A nanobody against Sphingobium plastocyanin

The surface this nanobody covers on Sphingobium plastocyanin is made of loops and short pieces of strand, with tyrosine, valine and proline side chains beside a glutamine, a histidine and a few charged residues.

The target sequence is: MGRFQSLATAIAGAALLAPPPAGATPRGHVVVIANMKFGPVPPHLKAGDTIIWINKDIIRHTATAKDQTFHVDLPPGGSGKTVVPGPGRHAFYCVYHPTMTGLLSASK

The starting binder is: QVQLQESGGGLVQPGGSLRLSCAASGSDVRIINLGWYRQAPGKQREQVATISDTGTTNYADSVKGRFTISRDNAKNTVYLQMNSLKPEDTAVYYCNALSVDRGGRSGNSWGQGTQVTVSS

Folding the sequences together gives this model.
Amino acid sequence: MGRFQSLATAIAGAALLAPPPAGATPRGHVVVIANMKFGPVPPHLKAGDTIIWINKDIIRHTATAKDQTFHVDLPPGGSGKTVVPGPGRHAFYCVYHPTMTGLLSASK
Amino acid sequence: QVQLQESGGGLVQPGGSLRLSCAASGSDVRIINLGWYRQAPGKQREQVATISDTGTTNYADSVKGRFTISRDNAKNTVYLQMNSLKPEDTAVYYCNALSVDRGGRSGNSWGQGTQVTVSS
């Protein structure tokens, strides 16, 4: 049983930083990957928000924007984070399963 | 840290062929996807063709049947065979590598670009 207690100590150092400005605080959004499909992508993403990708499949996936504005590698059962890119529509796919596609739409 | 070196661009007549090469080098990373993007003057950069570390390929619709991507894993080198070239294939072609380091962090690296010109 490995616990990542060092994760908490690294975050504790950030307590000396000023809080982010109001209205500029990034929001977190979850996209679930299961059954060889990307789940629903929230429709009101803003540039700078975080997407948390959760891979519930037993095989490796990626979420890779065709315009290269984001990419994350997702081991079986793993998770990862990307930052929502600048405004516009960003098609994305899994590099191992190119017919596994999704669309991410972002605003300012 | 991934470094990319492109070669093989040039001037060719419509209907001609070119082969682009891109050698990838780097330590402490796994290169999970290699490929080619292109940017024509006044246009956005677009994906042309990619190949994963497991051999999975992806092609833009505009090049299917004319371009073939391949990878030599021993040399960490990707090739783009471009046949039946058209004037609309004229662009700077960039090699791209997606990587993952030992900590699971993703990386994205670009070459300097090589010019392909298809013209009479």

All structures and outcomes here are computed by a prediction model, not measured. Numbering runs sequentially along each chain, without an antibody scheme. Swaps are always in the binder, and each candidate is compared with the template, the best design so far.

The affinity predicted for R30Y+T56K+S106A trails that of the starting template by a wide margin. Originally, binder Arg30 lies near the target's like-charged Arg60, Thr56 rests on target Tyr96 and Pro98, and Ser106 on target His71. The candidate has no reliable pose, so the cause stays open.

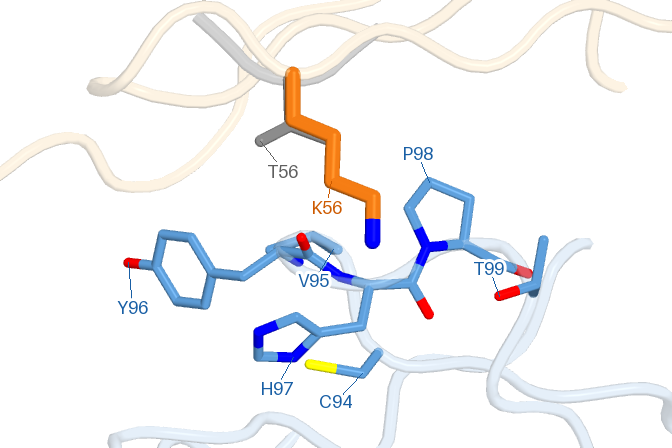
T56K overlaid on the template's pose near target Val95, Tyr96 and Pro98, with the old side chain gray, the new one orange and target residues blue. Throughout, dashed lines are the polar contacts of just the one model drawn; some don't hold up in repeat predictions, and the text doesn't count them.

If I32Q is applied, predicted binding goes up. The CDR1 isoleucine only leans on target His71, whereas glutamine hydrogen-bonds to target His71, Asp73 and Tyr96. In this setting, an amide probably suits those polar neighbors better. This becomes the template.

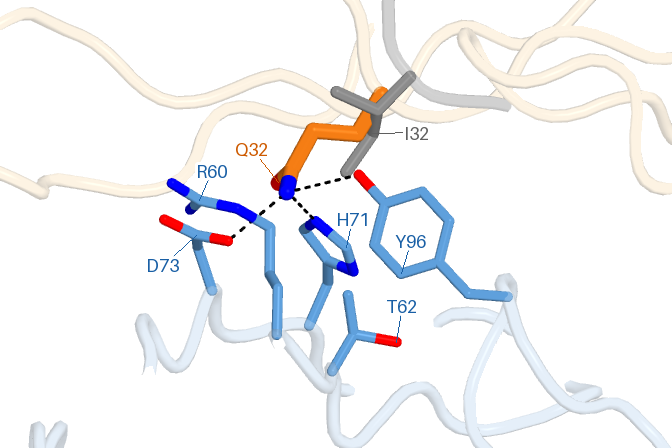
I32Q among target His71, Asp73 and Tyr96.

Introduce N33D+T54I+N96G and what you get is a steep decline in modelled binding. In the template, binder Asn33 touches target Val95, Thr54 touches target Tyr96, and binder Asn96 hydrogen-bonds to target Gln68. Glycine cannot make that side-chain bond, but no dependable pose emerges to apportion the loss.

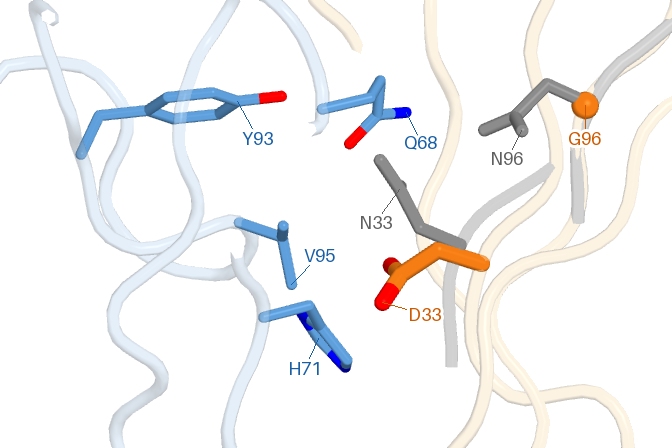
N33D and N96G overlaid on the template's pose near target Gln68 and Val95.

The predicted effect of N33L+T56V+G107A is that binding gets neither stronger nor weaker. Binder Leu33 still meets target Val95, Val56 still covers target Tyr96 and Pro98, and binder position 107 makes no consistent contact either way. Binder Arg30 gains a salt bridge to target Asp73 as Val100 leaves it. The template stays.

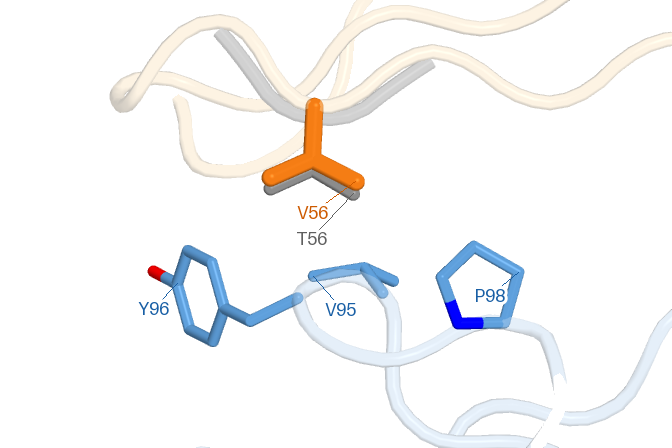
T56V beside target Tyr96 and Pro98, with the old binder overlaid on the new pose.

With N33L+T54R+N108P, predicted affinity improves. Binder Leu33 sits on target Val95, and Arg54 in CDR2 extends the threonine's contact with target Tyr96 to target Arg60, despite the shared charge. In CDR3, Pro108 gives up a hydrogen bond to the backbone of target Gln68. Leu33 and the returning Arg30 salt bridge also featured in the previous, neutral candidate, which points tentatively to Arg54 or Pro108. All three swaps carry forward.

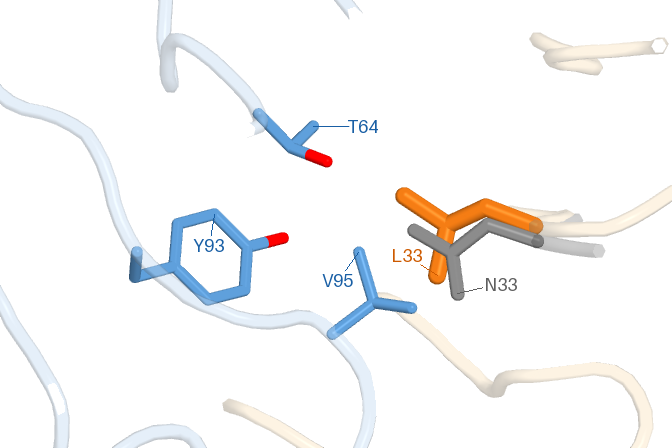
N33L near target Thr64, Tyr93 and Val95.

The computed affinity of R30N+S52D+N96H falls far short of the template's. The swaps remove binder Arg30's salt bridge to target Asp73, put a charge where Ser52 meets target Val95 and Tyr96, and replace the asparagine bonded to target Gln68. Burying a carboxylate could be costly, though there is no trustworthy pose to check.

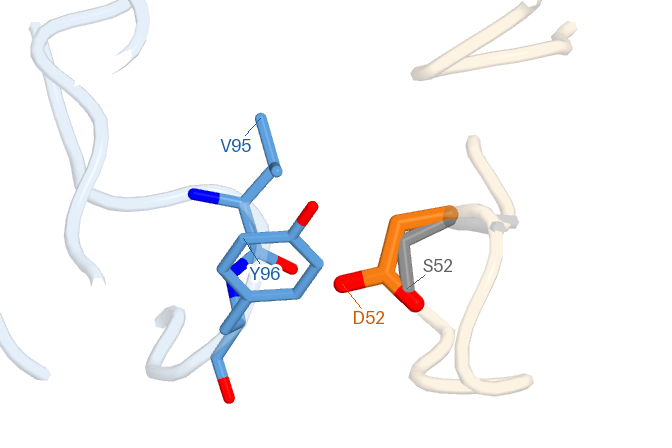
S52D overlaid on the template's pose beside target Val95 and Tyr96.

Apply Q32I+T57I+V100T and binding is expected to rise. Restoring binder Ile32 surrenders the glutamine's hydrogen bonds, leaving only a brush with target His71 and Tyr96. Binder position 57 grazes target Pro98 before and after, and Thr100 loses the valine's faint contacts. Binder Pro108 settles on target Gln68, while the Arg30 salt bridge disappears. These contacts do not explain the gain, but the glutamine's bonds are evidently dispensable here. This is the new template.

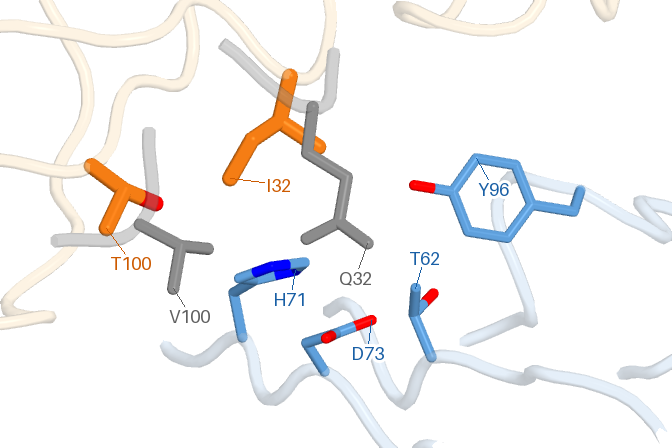
Q32I and V100T near target His71, Asp73 and Tyr96.

The predicted effect of R54G is that binding gets weaker. The binder's arginine lies against target Arg60 and Tyr96, while glycine hardly reaches the tyrosine. This lone swap suggests that the long side chain's packing outweighs any charge repulsion, although glycine may also loosen the loop.

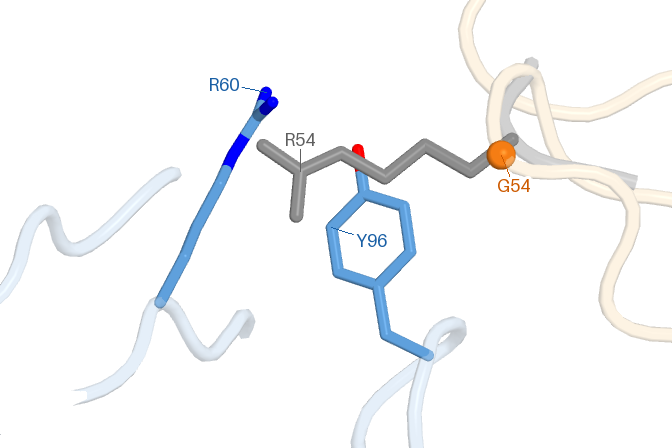
R54G beside target Arg60 and Tyr96.

For R54I+I57V+N96H, predicted affinity drops sharply. Binder Ile54 keeps target Tyr96 but misses Arg60, and Val57 still just skims target Pro98. Binder His96 retains the hydrogen bond to target Gln68 and presses against it, while binder Leu98 loses that contact. Either the shorter reach at 54 or crowding around the glutamine could contribute.

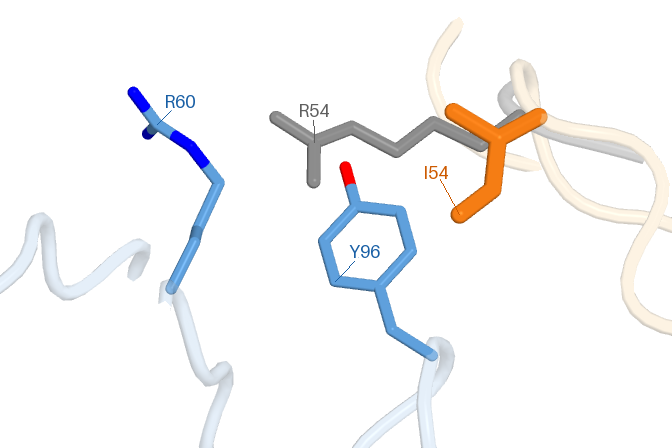
R54I beside target Arg60 and Tyr96.

The modelled affinity of R54I+N96D+L98I lies well below the template's. Binder Ile54 again misses target Arg60. Binder Asp96 still bonds to target Gln68, but Ile98 keeps only target His71, and the binder's framework Tyr37 loses its bond to the backbone of target Lys66. A new salt bridge from binder Asp53 to target Arg60 does not rescue the candidate.

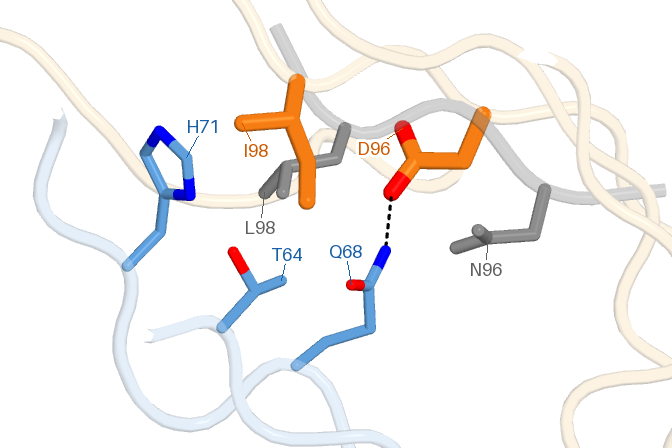
L98I and N96D near target Gln68 and His71.

If S52P+R54V+P108A is applied, predicted binding goes down steeply. In the template, binder Ser52 and Arg54 both lie on target Tyr96, and Pro108 on target Gln68. Proline might distort CDR2, but without a credible pose that remains a guess.

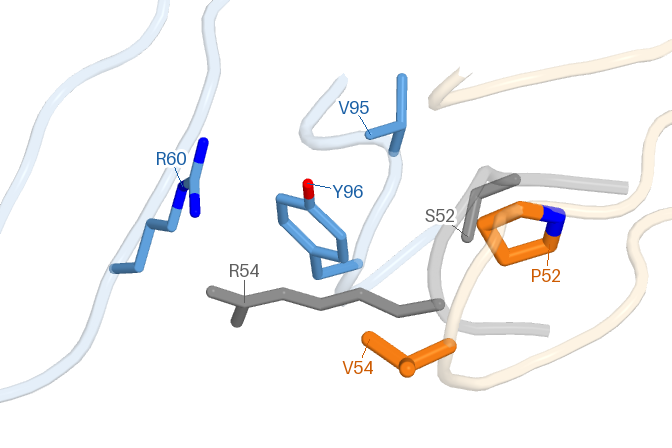
R54V and S52P near target Arg60, Val95 and Tyr96.

Introduce L33V+R54Y+T56E and you get a large decline in computed binding. Binder Val33 keeps target Val95, but Tyr54 holds target Tyr96 without Arg60, and Glu56 holds that tyrosine without target Pro98. Binder Leu98 also leaves target Gln68. Thinner CDR2 packing and a charge beside a nonpolar patch are both plausible causes.

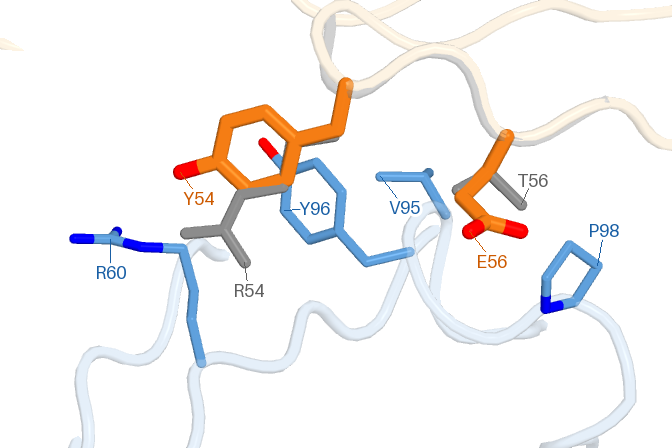
T56E and R54Y near target Arg60, Tyr96 and Pro98, with the old binder overlaid on the new pose.

The expected effect of S52F is that binding gets much weaker. Where the binder's serine touches target Tyr96, phenylalanine also reaches target Thr62, His71 and Val95, but the pose shifts. Binder Leu33 comes off Val95, and Tyr37 loses its hydrogen bonds to target Lys66 and Gln68. The ring seems too large for this spot, making its own contacts at the expense of others.

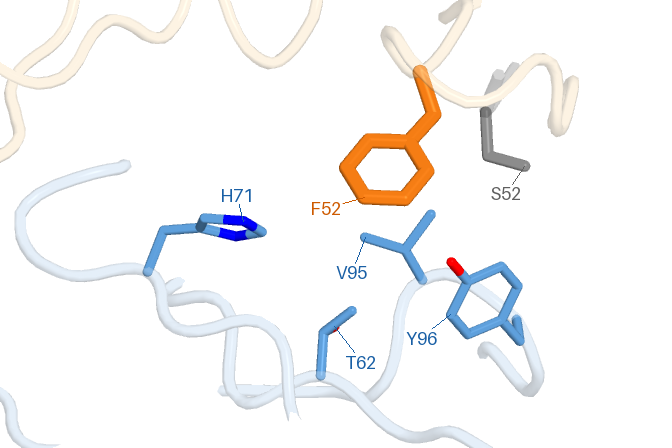
S52F among target Thr62, His71, Val95 and Tyr96.

With I32R+R54V+N58D, expected affinity weakens greatly. Binder Arg32, replacing a lightly engaged isoleucine, forms a salt bridge with target Asp73 but approaches target Arg60. Binder Asp58 trades packing on target Pro98 for a salt bridge to target Lys66, and Val54 misses Arg60. The new charge pairs apparently cannot offset the lost packing and added repulsion.

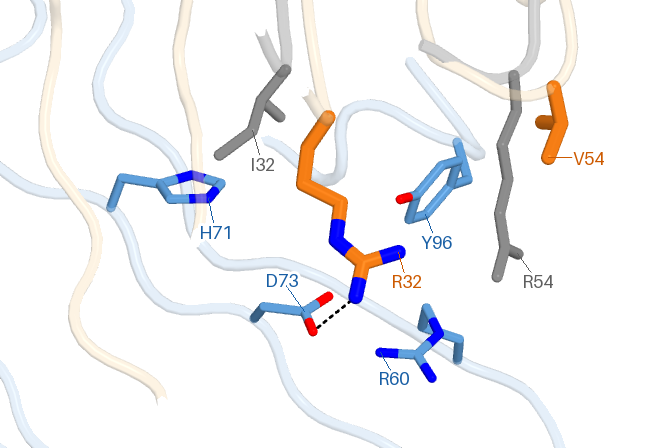
I32R and R54V near target Arg60, Asp73 and Tyr96.

The affinity predicted for T56V about equals the template's. The binder's threonine and the similarly shaped valine both rest on target Tyr96 and Pro98, so the hydroxyl appears unimportant. The template keeps its threonine.

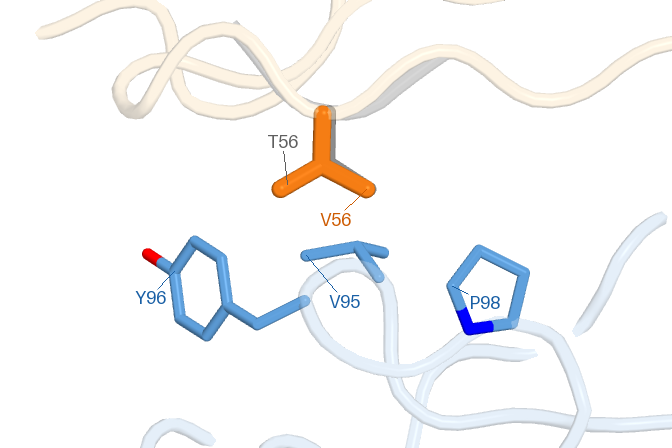
T56V beside target Val95, Tyr96 and Pro98.

Apply R54Y+T56V+N58F and modelled binding goes down. This time binder Tyr54 lies on both target Arg60 and Tyr96 and hydrogen-bonds to the arginine. Binder Val56 keeps its contacts, while Phe58 leaves target Pro98 for Lys66. Since T56V is neutral alone, the cost probably lies at 54 or 58, and touching Arg60 is no guarantee of a good result.

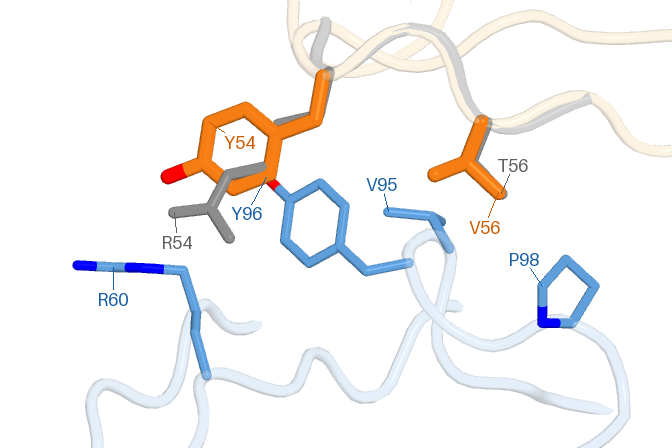
T56V and R54Y near target Arg60, Tyr96 and Pro98.

Introduce L33G+S52R+R54F and the prediction is a severe decline in binding. The swaps strip away the binder leucine on target Val95, put bulk in place of the serine against target Tyr96, and replace the arginine on target Arg60. Crowding at 52 would echo S52F, but the pose is too uncertain to tell.

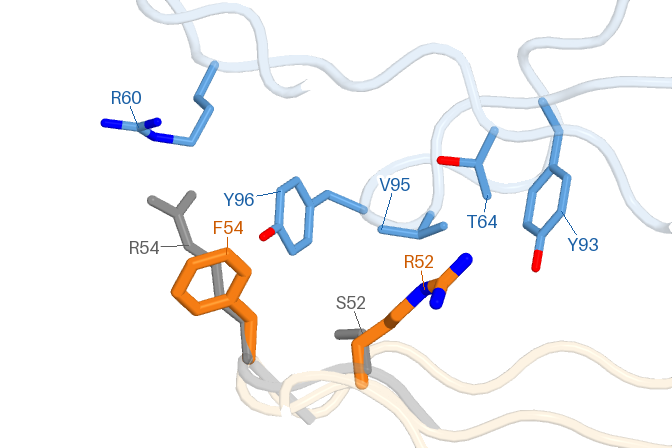
S52R and R54F overlaid on the template's pose near target Arg60, Val95 and Tyr96.

The best design is the template formed by Q32I+T57I+V100T. It differs from the start by N33L+T54R+T57I+V100T+N108P, has a confidently modelled interface, and is predicted to bind far better.

Its sequence is: QVQLQESGGGLVQPGGSLRLSCAASGSDVRIILLGWYRQAPGKQREQVATISDRGTINYADSVKGRFTISRDNAKNTVYLQMNSLKPEDTAVYYCNALSTDRGGRSGPSWGQGTQVTVSS

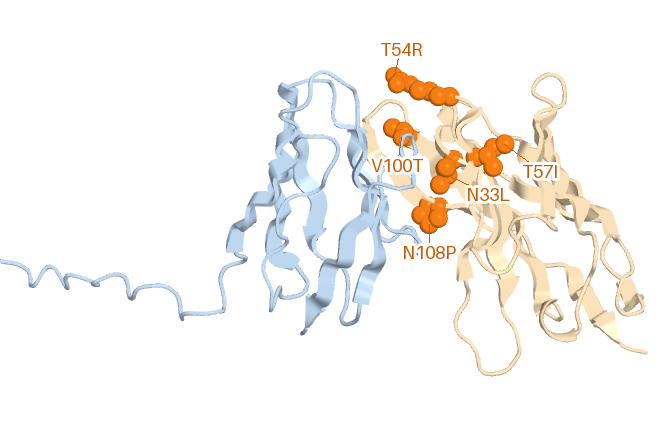
The final complex, with the target pale blue, the binder pale orange and side chains that differ from the start as orange spheres.

On this target, the predictions favor close packing over Val95, Tyr96 and Pro98. The binder supplies it with leucine at 33, a small serine at 52, threonine or valine at 56 and asparagine at 58, while its Asp53 hydrogen-bonds to the tyrosine. At binder position 54 they favor arginine, lying across target Arg60 and Tyr96. Target Gln68 is held by hydrogen bonds from binder Tyr37 and Asn96 and by packing from Leu98 and Pro108, and binder Gln47 bonds to target Tyr93, though none of these is tested alone.

The clearest things to avoid are a bulky ring at binder position 52 and glycine at 54. Replacing binder Asn96 or Asn58, or putting a charge at 56, also accompanies predicted losses, but always alongside other swaps. Extra salt bridges or contacts bring no dependable predicted gain when the existing packing and hydrogen bonds are given up to make them.